Minibinder variants against Helicobacter pylori pyrroline-5-carboxylate reductase

The target is pyrroline-5-carboxylate reductase from Helicobacter pylori, the enzyme that catalyses the last step of proline synthesis. The site is a largely hydrophobic strand, the loop that follows it and the neighbouring helices.

Target sequence: AIDIHQKFVFLLFKPYNLKDFNYQGQAQSVLSALAGVGFEALNNAIDSLHYLKCMPNIASKFALSSTAVCEKSPMPLISQKALSVIESFGNCVRVGNEEQVDSSVATNGSVLAFLSLVASSLKDAGIREGLNARDSLELVKMSFKGFAKLLEKERPEMIIEQICTPKGATIEGLSVLEKKGVRGAFIKACHESVKKMRL

Starting binder, 89 residues: VERLRVQLDLDPDDTDPSPRARLARLLGYLLRDAYYRPDDDDEDLEYDDDLEFPEPDDPDIQYFVQFAGRVFRVQADADGVIHAENVSR

All structures and binding outcomes here come from prediction rather than experiment.

In the starting model, the binder's second strand pairs with the target backbone at Phe8, Phe10 and Leu12, and its first helix lies against target Leu12, Pro56, Lys61, Ser88 and Phe89. Each mutant carries one swap and is compared with its parent, the best design up to that point.

1. Leucine in place of Arg37 leaves predicted affinity about where it was. Neither side chain makes a consistent target contact from this binder loop, so the added hydrophobic surface appears to have no partner. The starting design remains the parent.

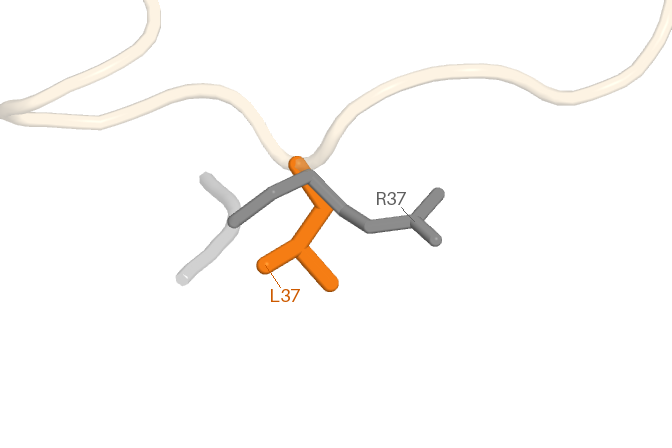
Leucine (orange) in place of Arg37 (gray), with the old binder laid onto the new pose; target residues, blue in close-ups, are too distant to appear. In every panel, a dashed line is a polar contact in that particular model; only those that persist from model to model count as bonds in the text.

2. With serine in place of Gln66, predicted affinity rises. Glutamine, on the binder's second strand, rests against target Phe13 and Lys14 and hydrogen-bonds to Tyr16, Asn17 and the Lys14 backbone. Serine keeps only the Phe13 contact, so the contacts do not explain the gain. This mutant becomes the parent.

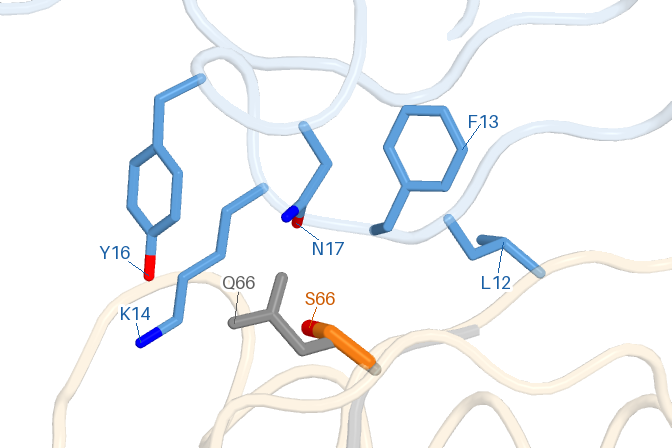
Serine in place of Gln66, beside target Phe13, Lys14, Tyr16 and Asn17.

3. Valine in place of Phe64 is predicted to impair binding severely. The parent's ring reaches from the second strand into a hydrophobic cluster of target Ile2, Val9, Leu11, Phe13 and Phe21, while its backbone pairs with Phe10, Leu12 and Phe13. The mutant cannot be placed reliably on the target and is dropped. Valine is probably too short to fill the cluster.

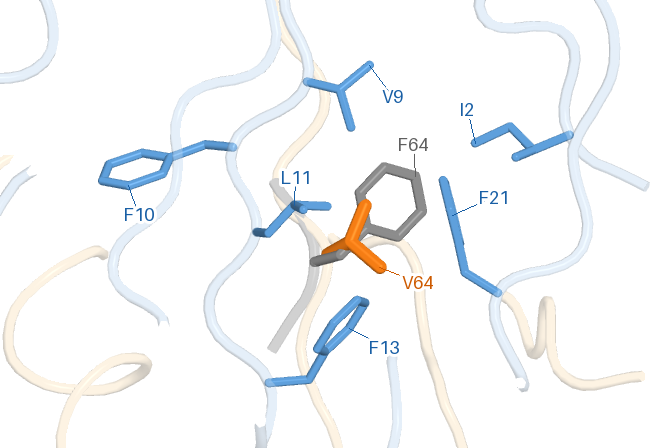
Valine in place of Phe64, among target Ile2, Val9, Leu11, Phe13 and Phe21.

4. Glutamine in place of Arg37 makes no appreciable difference to the modelled interface. Arginine only grazes target Lys14 in this parent, and glutamine finds no lasting partner. Binder Ile61 picks up a contact with target Val85 without evident benefit, and the parent stays.

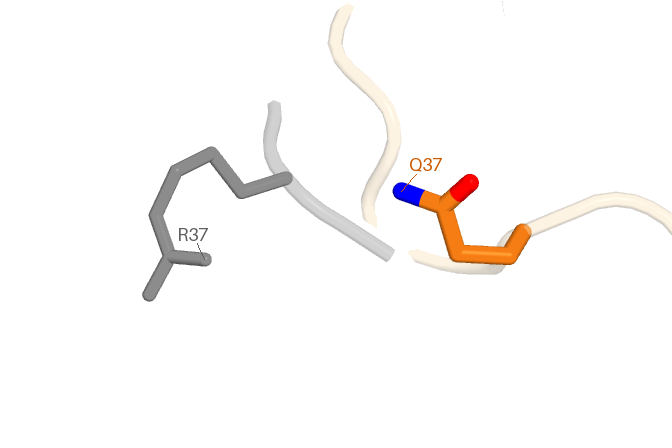
Glutamine in place of Arg37, with the old binder laid onto the new pose and no target residue near enough to draw.

5. Arginine in place of Val65 makes predicted affinity fall sharply. Valine sits on the second strand against target Leu12, whereas the mutant has no trustworthy bound arrangement. A long, charged side chain plausibly crowds this nonpolar spot and disturbs the strand pairing. The swap is discarded.

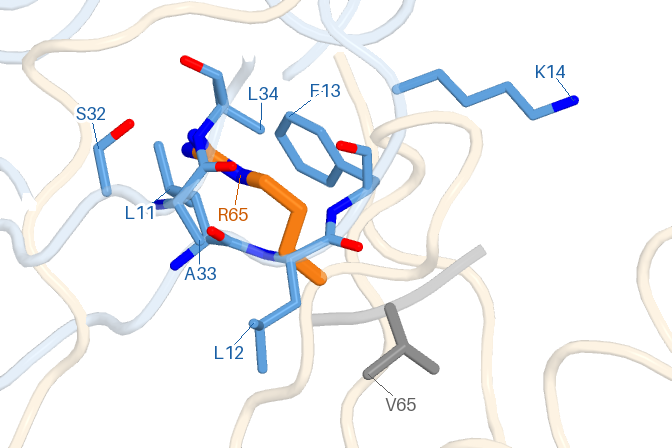
Arginine in place of Val65, laid onto the earlier design's pose near target Leu12, Phe13, Lys14 and Ala33.

6. With threonine in place of Ser66, predicted affinity holds steady. Threonine, also a small hydroxyl-bearing residue, keeps the contact with target Phe13 and adds a backbone hydrogen bond to Leu12. Binder Ala34, Tyr35 and Ile61 gain contacts with target Lys14, Leu12 and Val85, respectively. These additions bring no net advantage, so serine stays.

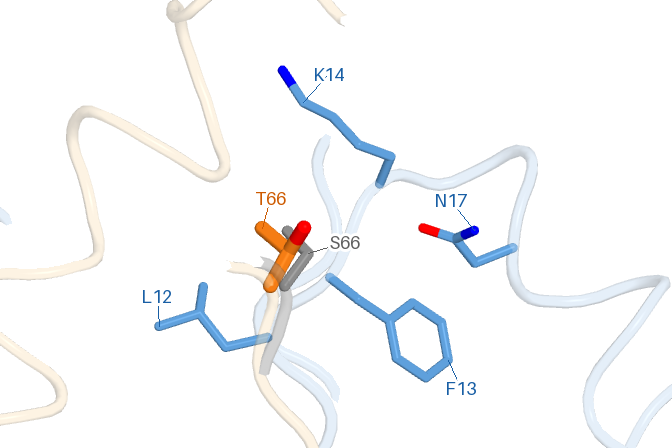
Threonine in place of Ser66, with target Leu12, Phe13, Lys14 and Asn17.

7. Isoleucine in place of Tyr63 is predicted to leave binding much the same. The second-strand tyrosine lies against target Phe10 and Val85, while isoleucine merely brushes Phe10 and Leu12. Elsewhere the binder gains contacts with target Leu12, Lys14 and Asn17 and loses others with Lys61 and Asn57. The gains may offset the losses, and the parent is kept.

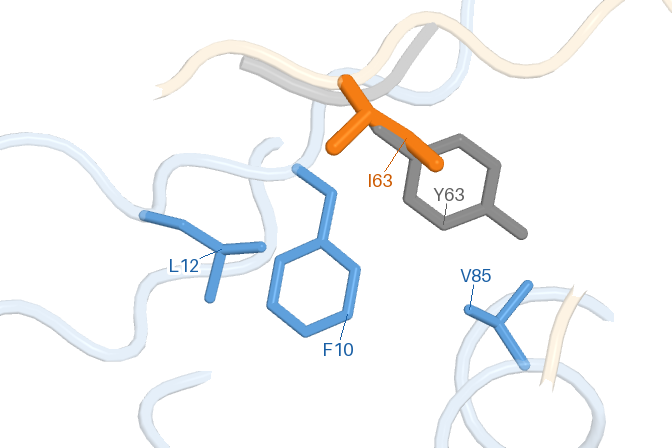
Isoleucine in place of Tyr63, near target Phe10, Leu12 and Val85.

8. With isoleucine in place of Ser66, the modelled interface deteriorates. Isoleucine touches target Asn17 as well as Phe13, but binder Val71 loses its contacts with both. A bulky, branched, nonpolar side chain may displace this neighbour in a way that the smaller threonine and the flexible glutamine do not. Serine is retained.

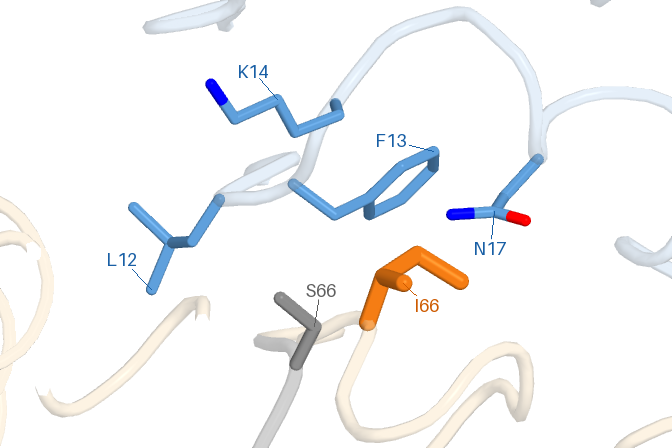
Isoleucine in place of Ser66, with target Leu12, Phe13, Lys14 and Asn17.

9. Glutamine in place of Tyr29 has little effect on predicted affinity. Both residues lean on target Lys61 from the binder's first helix, which suggests that this contact needs no aromatic ring. The parent is unchanged.

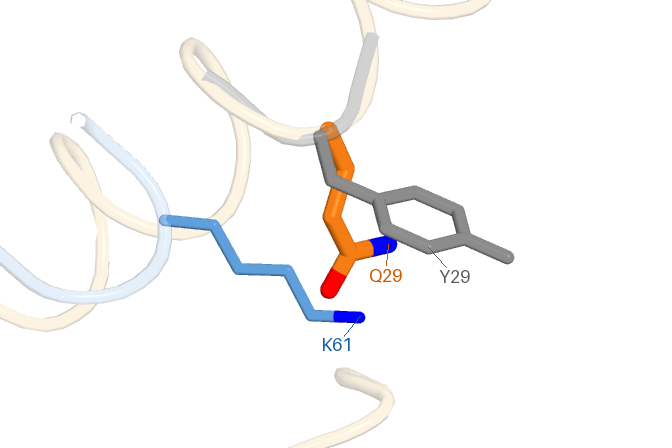
Glutamine in place of Tyr29, next to target Lys61.

10. Tryptophan in place of Val71 is predicted to impair binding. From the third strand, valine touches target Phe13 and Asn17, and tryptophan also reaches Ile2 and Phe21. Farther away, binder Phe53 and Pro54 meet the target helix around Val85, while binder Arg25 and Tyr29 lose target Lys61 and binder Leu27 loses target Leu12. The large ring seems to shift the whole binder to make room for itself. Valine stays.

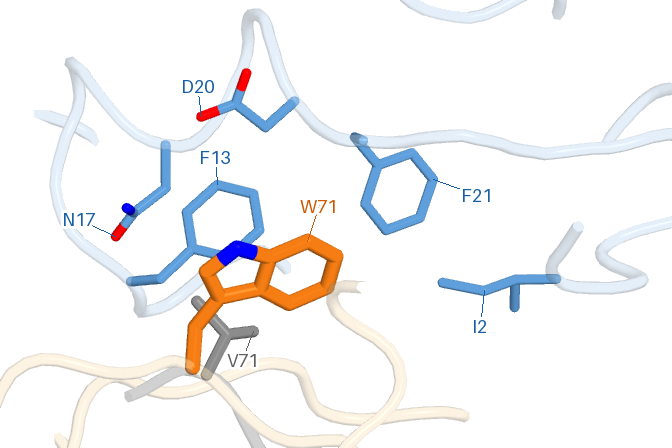
Tryptophan in place of Val71, among target Ile2, Phe13, Asn17, Asp20 and Phe21.

11. Alanine in place of Ser66 leaves the modelled interface about as good as the parent's. Alanine keeps the contact with target Phe13 and adds Asn17, so the serine hydroxyl appears dispensable. Binder Ile61 gains target Val85, and binder Gln62 loses a hydrogen bond to the backbone of target Asp3. The swap is not carried forward.

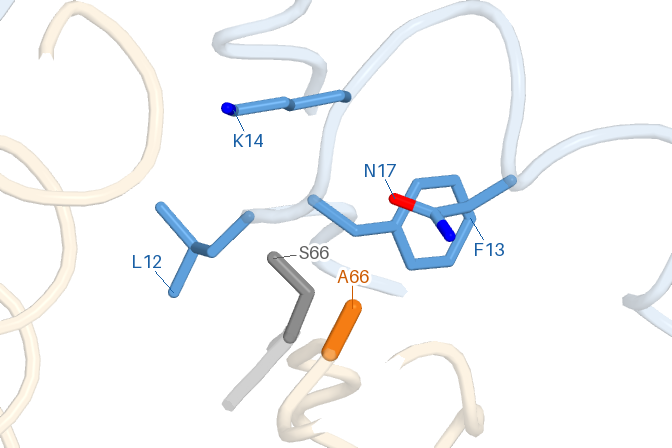
Alanine in place of Ser66, with target Leu12, Phe13, Lys14 and Asn17.

12. With glycine in place of Val65, predicted affinity rises markedly. Valine rests on target Leu12, whereas glycine only skims Leu12 and Phe13. Binder Leu30 now reaches target Leu12, binder Ile61 meets target Phe8, and binder Arg20 hydrogen-bonds to the backbone of target Ser88. Some first-helix contacts with target Phe89 and Lys61 are lost. Glycine usually destabilises a strand, but here removing the side chain may let the binder settle more closely around target Leu12, which would also fit the result with arginine. This mutant becomes the parent.

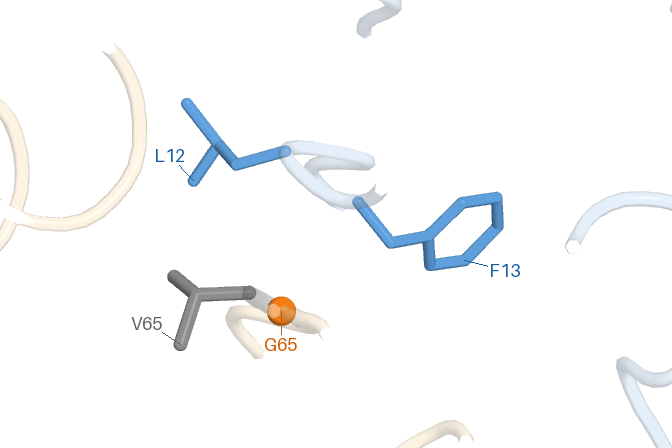
Glycine in place of Val65, beside target Leu12 and Phe13.

13. Arginine in place of Asp33 is predicted to improve binding. Either residue hydrogen-bonds to target Lys14 through its backbone in the first helix, so the local contact does not explain why reversing the charge helps. Elsewhere, binder Asp14 meets target Phe62 and binder Ser66 bonds to target Asn17, while binder Asp39 and Val87 stop packing against target Tyr16 and Ile2, respectively. The effect may be indirect. Arg33 joins the parent.

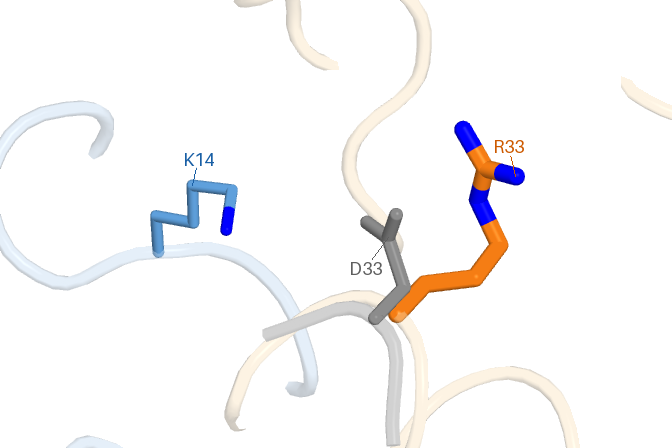
Arginine in place of Asp33, next to target Lys14.

14. Glutamine in place of Ser66, a return to the starting residue, leaves predicted affinity essentially level. Both residues touch target Phe13 and hydrogen-bond to Asn17 and the Lys14 backbone. Glutamine adds packing against Lys14 and a bond to Tyr16, but the backbone bonds from binder Arg33 to target Lys14 and from binder Phe64 to target Phe13 disappear. Serine's earlier advantage thus seems to depend on the surrounding sequence. The parent keeps serine.

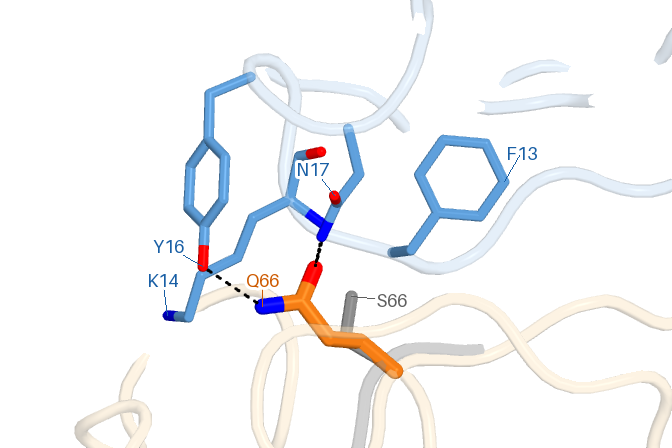
Glutamine in place of Ser66, with target Phe13, Lys14, Tyr16 and Asn17.

15. With histidine in place of Arg20, the modelled interface neither improves nor deteriorates noticeably. Histidine still lies against target Ser88 from the first helix but lacks arginine's hydrogen bonds to the backbone of Glu87 and Ser88. Those bonds may be worth little, or a new contact between binder Leu23 and target Ser88 may compensate. Arginine remains.

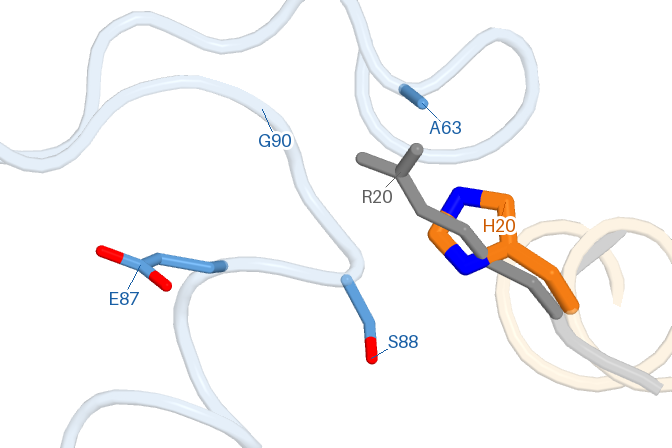
Histidine in place of Arg20, near target Ala63, Glu87, Ser88 and Gly90.

16. Isoleucine in place of Ala24 is predicted to be roughly neutral for binding. The first-helix alanine makes only glancing contact with target Ser60, Lys61, Ala63, Ser88 and Phe89, and the larger isoleucine settles against Lys61. Binder Asp14 loses target Phe62 and binder Arg20 loses its bond to target Glu87, perhaps cancelling any gain. The parent stands.

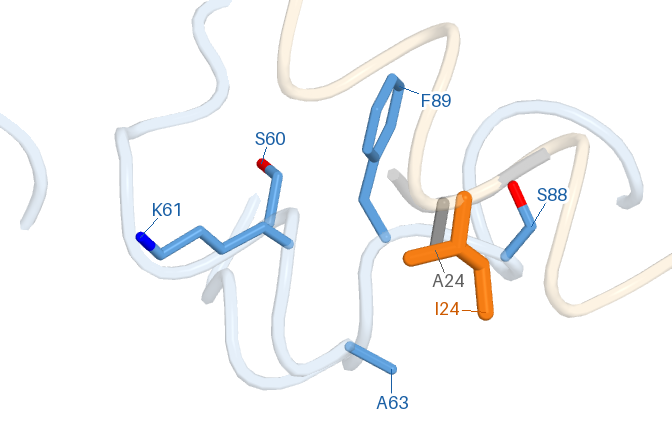
Isoleucine in place of Ala24, among target Ser60, Lys61, Ala63, Ser88 and Phe89.

The best design overall is mutant 13, with arginine in place of Asp33, glycine in place of Val65 and serine in place of Gln66. Its predicted binding is far better than that of the starting design, and its interface is modelled with confidence.

Final binder: VERLRVQLDLDPDDTDPSPRARLARLLGYLLRRAYYRPDDDDEDLEYDDDLEFPEPDDPDIQYFGSFAGRVFRVQADADGVIHAENVSR

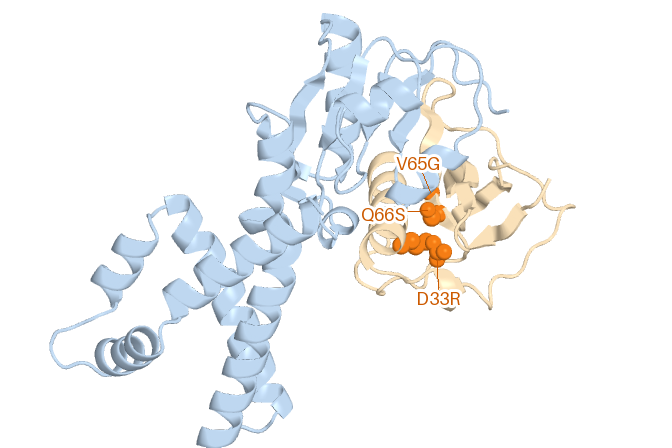
The whole final complex, with the target pale blue, the binder pale orange and the side chains that differ from the start as orange spheres.

The predictions favour a binder whose residues 60, 62 and 64 pair backbone to backbone with the target between Phe8 and Phe13. Position 64 appears to need a large hydrophobic side chain, such as phenylalanine, to reach target Ile2, Val9, Phe13 and Phe21. Position 65 does best with glycine, with binder Leu27, Leu30 and Leu31 covering target Leu12 from the helix. Binder Asp58 and Asp60 add salt bridges to target Lys81, although no mutant tests these or the leucines.

Serine suits binder position 66, and alanine, threonine and, in the final background, glutamine do about as well. Arginine is favoured over aspartate at 33, while positions 20, 24, 29, 37 and 63 tolerate the swaps tried. The models argue against shrinking Phe64 to valine and against adding bulk where space seems tight: arginine at 65, isoleucine at 66 and tryptophan at 71.